# Designing a nanobody against a DUF1902 protein

An arginine on one of the target's helices meets the backbone of the binder's CDR3 loop. Around it lie a patch of leucine, proline and methionine, a tyrosine on a strand, and further arginines. The target is a DUF1902 domain-containing protein from Gammaproteobacteria, possibly just one domain of it, and the binder is a 112-residue nanobody (VHH).

Target sequence: MKKTFNLDHPKIKVPRVVDSVKHEIRKFLKKERKKPLPSDTKYWGFDCRCGQSEEAAAVVELPLLMETIDDLVANNVMTIYVEITAKAVKVEDSPR

Starting binder: EVQLVESGGGLVQAGGSLRLSCVASGITIANDRLAWYRQPPGNERDWVATIHGGSTKYADSVKGRFTVSRDNAKNTLYLQMNSLEPEDTATYYCWDEQNVIWGQGTLVTVSS

The predicted pose of the binder on its target:
Amino acid sequence: MKKTFNLDHPKIKVPRVVDSVKHEIRKFLKKERKKPLPSDTKYWGFDCRCGQSEEAAAVVELPLLMETIDDLVANNVMTIYVEITAKAVKVEDSPR
Amino acid sequence: EVQLVESGGGLVQAGGSLRLSCVASGITIANDRLAWYRQPPGNERDWVATIHGGSTKYADSVKGRFTVSRDNAKNTLYLQMNSLEPEDTATYYCWDEQNVIWGQGTLVTVSS
């Protein structure tokens, strides 16, 4: 996923739009996890970037992604870029 | 409604033990990649332990003292915490990676 979300909707309140963004992210992750695992792979992991634009996006760990979105919203950021890239995590490469 | 609910936190003296529970409802966690995190007062949320399949991993600061386990019949994730130190004082959260959901947290306070 490489997507910019606009939270500024004329008829839908920001918290509701944010819930929709989070739902879309969860749906994407679920779809990616259904893909067949390559050899020597324990599970699908994900590299995430998030910020007010593609250029401003910083690397963020998946467990912190939803909180990062909430923090941007709390700082009145109305456009959120989310980048999520699936990676094959091998048994030997799972530090957590 | 999908939720994770932690319990078992409280006040304990250094050297003591606690067992935390994380009960899932609205989802089945049996095959999920599950973790415990903790947030010390005024600090960021730090990784503690992960369980996935038959594999467990631990942060260096808790190895040999903490044990993560899962009871699939009870849909519950556990954290057994032994030899507690004041530095273990934090709010403890369970995390389900598949469902991208946190629990609400349970406070553990370790006094000297």

Nothing here is measured: every structure and every effect on binding is a computer prediction. Numbering runs sequentially along each chain and follows no antibody scheme. Both proteins have an Arg33, so watch which one is meant.

Each step alters the working design, the best binder so far, and changes are carried forward only if they improve on it.

## Step 1

What happens to binding when the binder carries Thr50 to Asp?

Prediction: Binding probably deteriorates sharply. Thr50, in CDR2, only grazes the target's Arg96, and with aspartate the complex has no reliable placement. An acid near an arginine looks attractive, but this spot may be too enclosed to accommodate a charge.

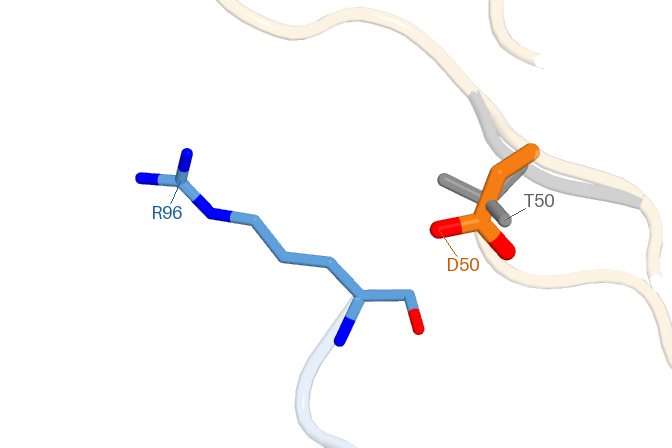
Thr50 to Asp, overlaid on the working design's pose, with the old side chain in gray, the new one in orange and the target's Arg96 in blue. Throughout, dashed lines are the polar contacts of just the one model drawn; the description keeps to bonds found in a majority of the models.

## Step 2

Does Glu97 to Leu bring about stronger binding than the working design's?

Prediction: No, binding weakens greatly. Glu97, in CDR3, hydrogen-bonds through its backbone to the target's Arg33 and rests against the target's Leu62. The leucine variant docks without confidence. Leucine might suit Leu62, but losing an acid beside an arginine probably costs more.

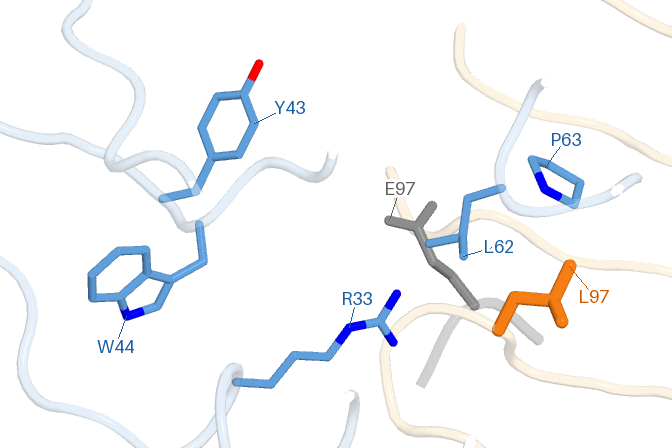
Glu97 to Leu, with the target's Arg33, Tyr43, Trp44, Leu62 and Pro63.

## Step 3

Weaker or stronger: the binder with Arg33 to Glu and Glu97 to Gln?

Prediction: Much weaker. The binder's Arg33, in CDR1, lies against the target's Tyr43 and hydrogen-bonds to it and to the backbone of the target's Arg96. This pair reverses that side chain's charge and neutralizes position 97. No dependable complex emerges, and either change could be responsible.

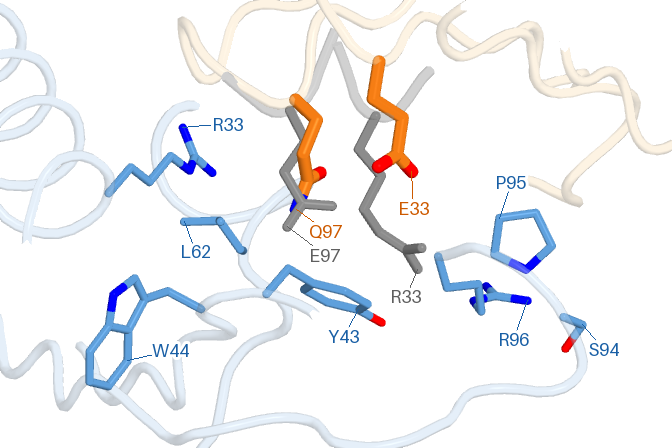
Arg33 to Glu and Glu97 to Gln, near the target's Arg33, Tyr43, Leu62 and Arg96.

## Step 4

How does binding respond to Thr50 to Lys?

Prediction: It probably deteriorates. Threonine's light touch on the target's Arg96 gives way to an uncertain docking. A long, positive side chain may crowd or repel that arginine. Neither sign of charge has helped here.

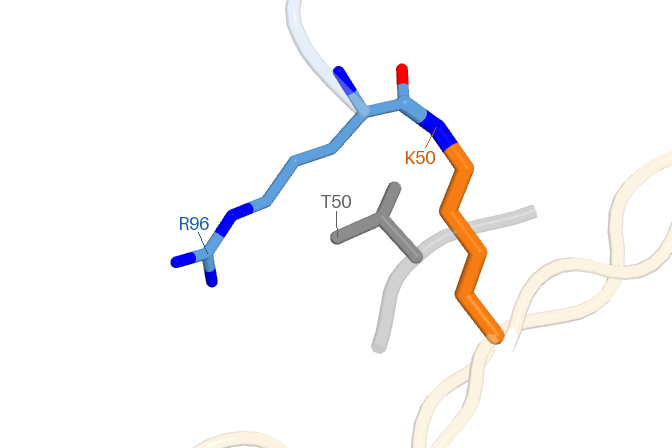
Thr50 to Lys, beside the target's Arg96.

## Step 5

Does Ser55 to Asn strengthen binding?

Prediction: No, binding weakens. Ser55, in CDR2, has no lasting contact with the target, yet the asparagine variant lacks a well-defined binding position. The contacts do not explain this loss.

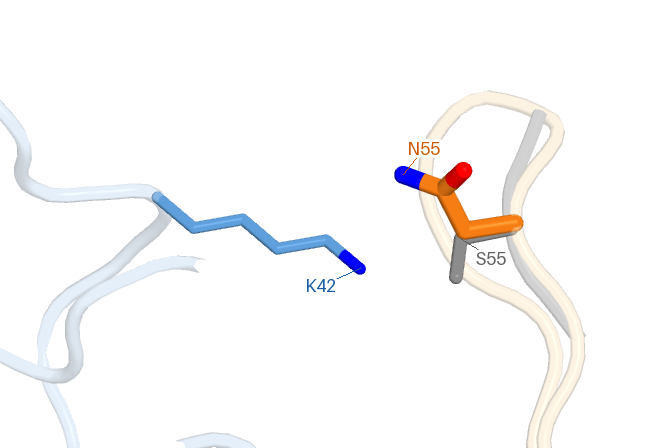
Ser55 to Asn, near the target's Lys42.

## Step 6

Weaker or stronger: the binder with Thr50 to Tyr?

Prediction: Much weaker. An aromatic ring could in principle stack on the target's Arg96, which threonine only brushes, but no convincing arrangement appears. The ring may be too large for the space between the binder's Trp47 and Lys57, which both lean on that arginine.

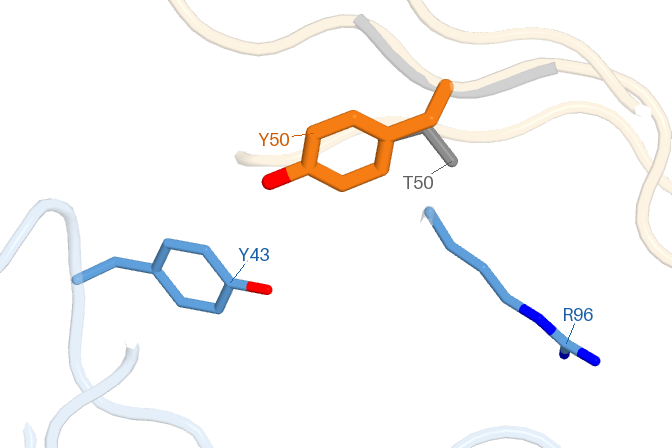
Thr50 to Tyr, overlaid on the working design's pose, with the target's Tyr43 and Arg96.

## Step 7

What happens to binding when the binder carries Arg33 to Met and Glu97 to Ile?

Prediction: It probably falls steeply. Methionine cannot reproduce arginine's hydrogen bonds to the target's Tyr43 and Arg96, and isoleucine removes the acid beside the target's Arg33. The complex is left unresolved. Both sites may need polar groups, though this pair cannot separate their effects.

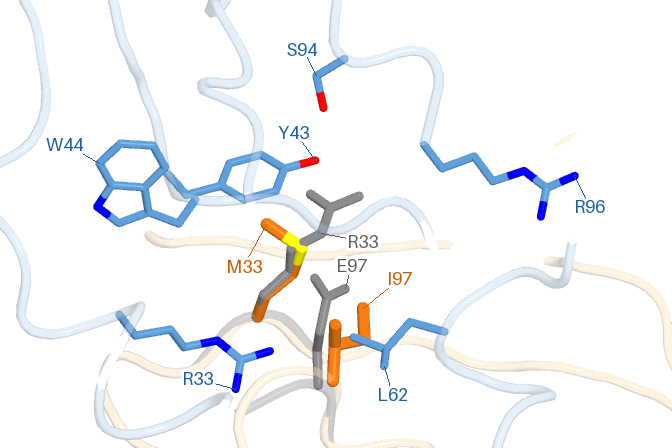
Arg33 to Met and Glu97 to Ile, overlaid on the working design's pose, with the target's Arg33, Tyr43, Leu62 and Arg96.

## Step 8

Do Glu97 to Asp and Gln98 to Glu together bring about stronger binding?

Prediction: No; binding roughly matches the working design's. Both CDR3 positions keep their backbone hydrogen bonds to the target's Arg33, and Glu98 rests on it as glutamine did. Asp97 gives up the contact with the target's Leu62 but forms a salt bridge with that arginine. Elsewhere, the binder's His52 touches and hydrogen-bonds to the target's Glu92. The new contacts yield no net gain, so neither change is kept.

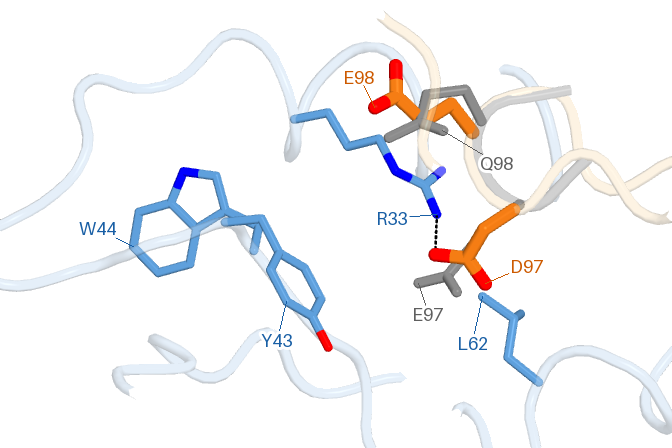
Glu97 to Asp and Gln98 to Glu, with the target's Arg33, Tyr43, Trp44 and Leu62.

## Step 9

Weaker or stronger: the binder with Trp95 to Ala?

Prediction: Far weaker. Trp95, at the base of CDR3, covers the target's Leu62 and Pro63. With alanine, the binder finds no settled position. A lone methyl group presumably leaves this nonpolar patch uncovered and may give the loop less support.

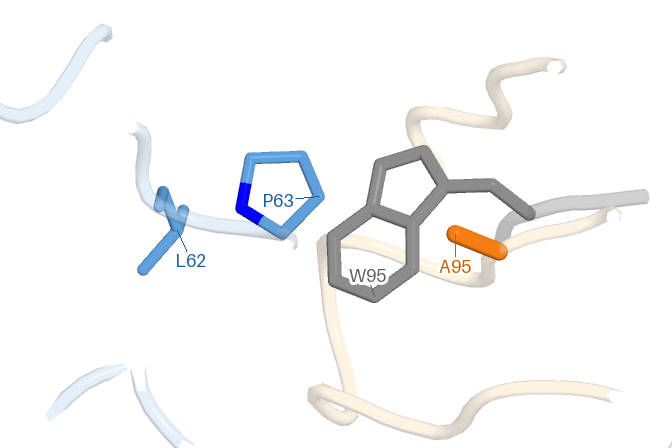
Trp95 to Ala, facing the target's Leu62 and Pro63.

## Step 10

What becomes of binding with Thr50 to Ser?

Prediction: It probably deteriorates. Serine keeps the hydroxyl and drops only a methyl group, yet the docking becomes doubtful. The faint contact with the target's Arg96 hardly explains this. Since smaller, larger and charged replacements all lose, threonine's branched shape may help hold this part of the binder in place.

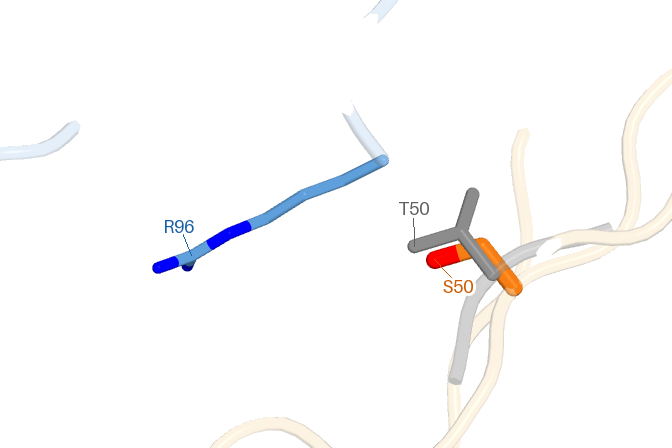
Thr50 to Ser, beside the target's Arg96.

## Step 11

Do Ser55 to Arg and Lys57 to Arg tighten binding?

Prediction: No, binding weakens greatly. In CDR2, Lys57 lies against the target's Arg96, while Ser55 has no regular partner. The double variant gives no trustworthy complex. Extra bulk and positive charge near the target's Lys42 and Arg96 may be unwelcome, but neither change is tested alone.

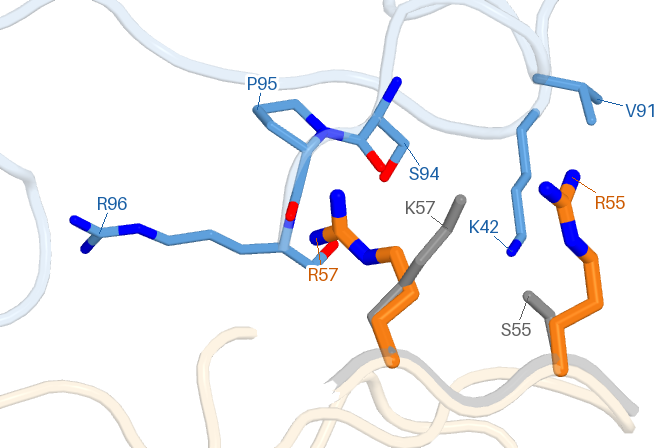
Ser55 to Arg and Lys57 to Arg, overlaid on the working design's pose, with the target's Lys42, Ser94 and Arg96.

## Step 12

Weaker or stronger: the binder with Arg33 to Lys and Gln98 to Pro?

Prediction: Weaker. Lysine keeps the positive charge facing the target's Tyr43, while proline replaces a residue that both touches and hydrogen-bonds to the target's Arg33. The resulting placement is uncertain. Proline's rigid ring could distort CDR3, although this step alone cannot assign the loss.

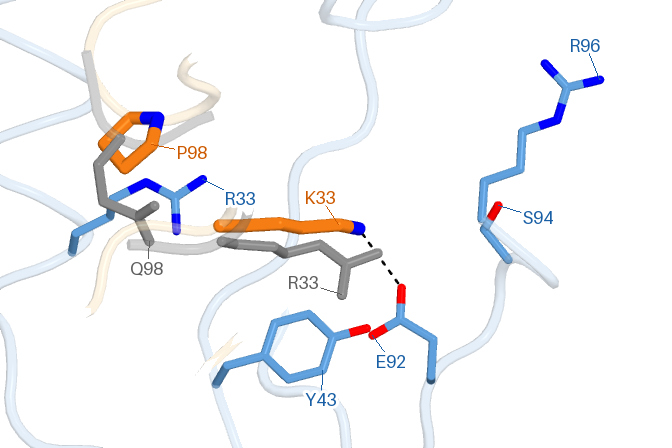
Arg33 to Lys and Gln98 to Pro, with the target's Arg33, Tyr43, Ser94 and Arg96.

## Step 13

What happens to binding when the binder carries Ser55 to Glu?

Prediction: It probably stays level. Where serine has no steady partner, glutamate forms a salt bridge with the target's Lys42. At the edge of an interface, such a pair may only repay the cost of displacing water and fixing two flexible side chains. Ser55 stays.

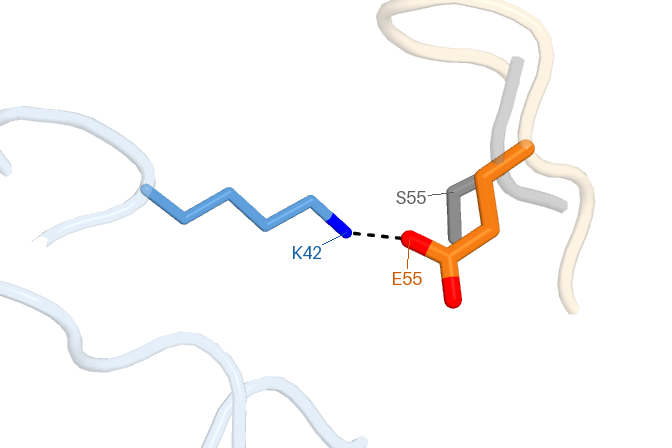
Ser55 to Glu, beside the target's Lys42.

## Step 14

Does Arg33 to Tyr in the binder bring about stronger binding?

Prediction: No, binding weakens sharply. Arginine bonds to both the target's Tyr43 and the backbone of its Arg96, whereas the tyrosine variant cannot be placed with confidence. A stiff, neutral ring seems a poor substitute for a flexible, positive hydrogen-bond donor.

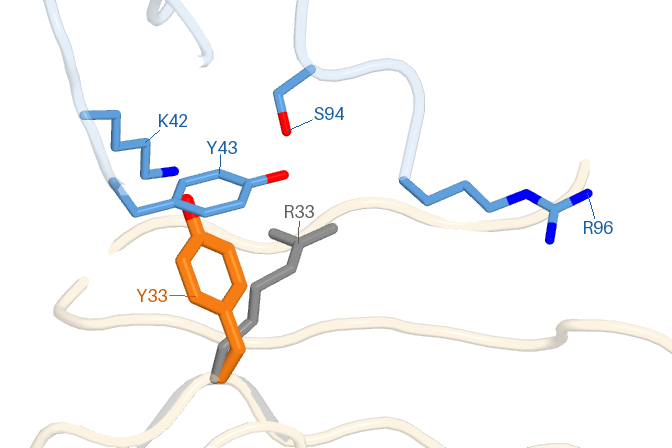
Arg33 to Tyr, overlaid on the working design's pose, with the target's Lys42, Tyr43, Ser94 and Arg96.

## Step 15

Weaker or stronger: the binder with Arg33 to Lys alone?

Prediction: Neither. Lysine preserves the hydrogen bonds to the target's Tyr43 and Arg96 backbone and adds one to its Ser94, but no longer lies against Tyr43. The binder's His52 and Lys57 gain contacts with the target's Val91, while its Asn99 loses a backbone hydrogen bond to the target's Arg26.

A long, positive donor appears to be what position 33 needs, which points to proline as the likelier problem in step 12. The working design keeps arginine.

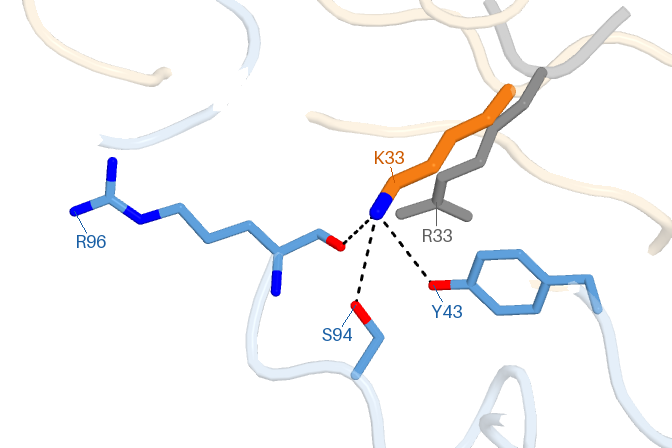
Arg33 to Lys, with the target's Tyr43, Ser94 and Arg96.

## Step 16

How does binding respond to His52 to Tyr together with Glu97 to Asp?

Prediction: It probably improves. In CDR2, His52 rests on the target's Tyr43, and the larger tyrosine reaches its Lys42 as well. Asp97 keeps the backbone hydrogen bond and again trades contact with the target's Leu62 for a salt bridge to its Arg33.

Broader ring contact and a well-placed charge could both contribute. Asp97 also appears in the level result of step 8, but with a different partner, so the credit cannot be divided. Both changes enter the working design.

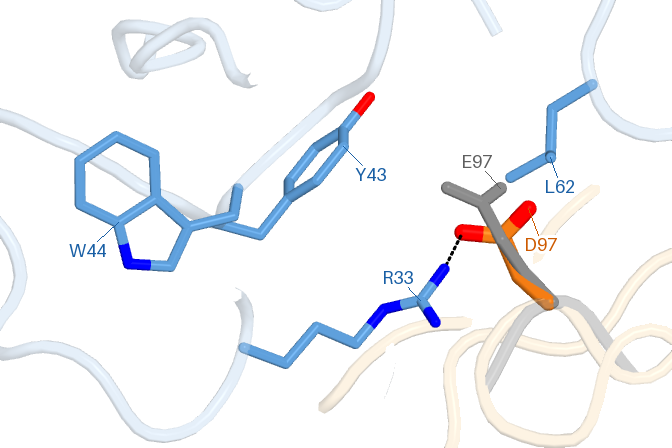
Glu97 to Asp, with the target's Arg33, Tyr43, Trp44 and Leu62.

## Step 17

Do Asp97 to Val and Gln98 to Ile give stronger binding than the working design's?

Prediction: No, binding weakens greatly. Both original residues hold the target's Arg33 through their backbones, and Asp97 adds its salt bridge. With the replacements, no credible docking remains. Two branched, nonpolar side chains offer the arginine no charged partner and may reshape the loop, though their separate effects are unknown.

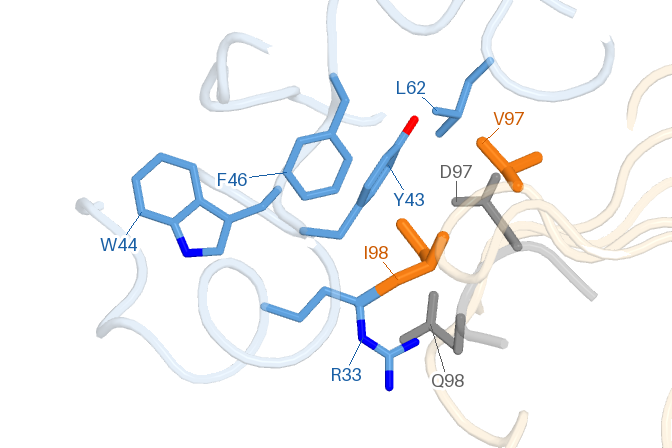
Asp97 to Val and Gln98 to Ile, with the target's Arg33, Tyr43, Trp44, Phe46 and Leu62.

## Step 18

Weaker or stronger: the binder with Arg33 to Met and Ile101 to Phe?

Prediction: Much weaker. Methionine removes the charged group that bonds to the target's Tyr43 and Arg96, and phenylalanine enlarges a CDR3 residue that just skims the target's Arg26. The binding position is poorly determined. This fits the other losses at binder position 33, but Phe101 may contribute too.

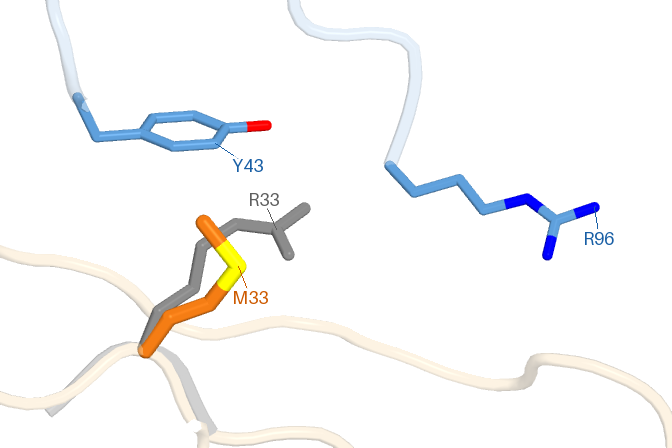
Arg33 to Met, overlaid on the working design's pose, with the target's Tyr43 and Arg96.

## Step 19

What happens to binding when the binder carries Trp95 to Tyr?

Prediction: It probably improves greatly. Tryptophan touches the target's Leu62 and Pro63, while tyrosine touches only Pro63. The binder's Val100, already against the target's Met66, now reaches both Leu62 and Pro63. The smaller ring seems to let CDR3 settle closer while still supplying the bulk that alanine lacks. The change is kept.

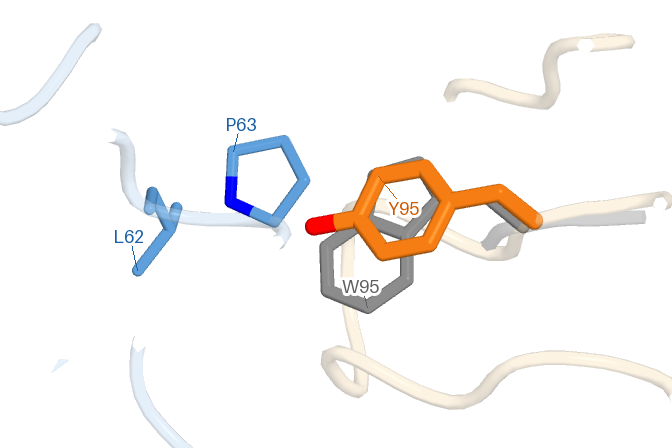
Trp95 to Tyr, facing the target's Leu62 and Pro63.

## The resulting design

The best design carries His52 to Tyr, Trp95 to Tyr and Glu97 to Asp. It is predicted to bind far better than the starting binder, with moderate confidence in the modelled interface.

Final binder: EVQLVESGGGLVQAGGSLRLSCVASGITIANDRLAWYRQPPGNERDWVATIYGGSTKYADSVKGRFTVSRDNAKNTLYLQMNSLEPEDTATYYCYDDQNVIWGQGTLVTVSS

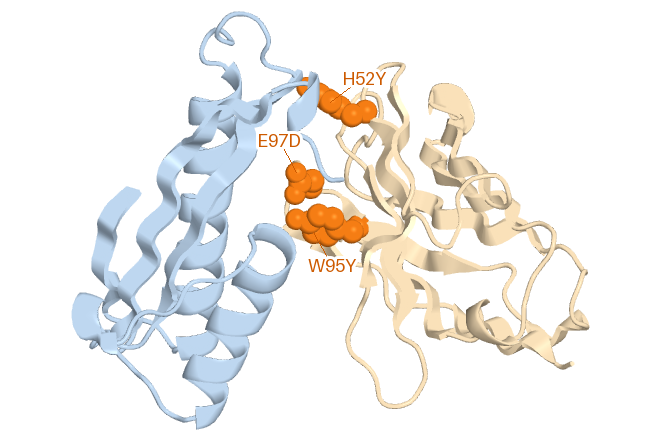
The whole final complex, with the target in pale blue, the binder in pale orange and the side chains that differ from the start as orange spheres.

## What this target wants

On the helical side, the predictions favor an acid at binder position 97, with aspartate forming a salt bridge to the target's Arg33 and Gln98 bonding alongside. The backbone of binder residues 97 to 100 holds the target's Arg33 and Arg26, so the loop's shape probably matters too. For the target's Leu62, Pro63 and Met66, they favor a medium-sized ring, Tyr95, working with Val100 and the framework's Trp102.

Facing the target's Tyr43, they favor a long, positive donor at binder position 33, either arginine or lysine. Tyr52 rests on the same tyrosine, though its benefit is seen only together with Asp97. The binder's Trp47, Thr50 and Lys57 all lie against the target's Arg96 in the final model, and threonine outperforms every replacement tried at 50. At 55, serine ends up hydrogen-bonded to the target's Lys42; glutamate is tolerated, while asparagine is not.

The predictions argue against removing the positive charge at binder position 33 or the acid at 97, shrinking 95 to alanine, or altering Thr50. Proline at 98 and paired arginines at 55 and 57 also look unfavorable, on evidence from combined changes. A new salt bridge alone does not guarantee a predicted gain.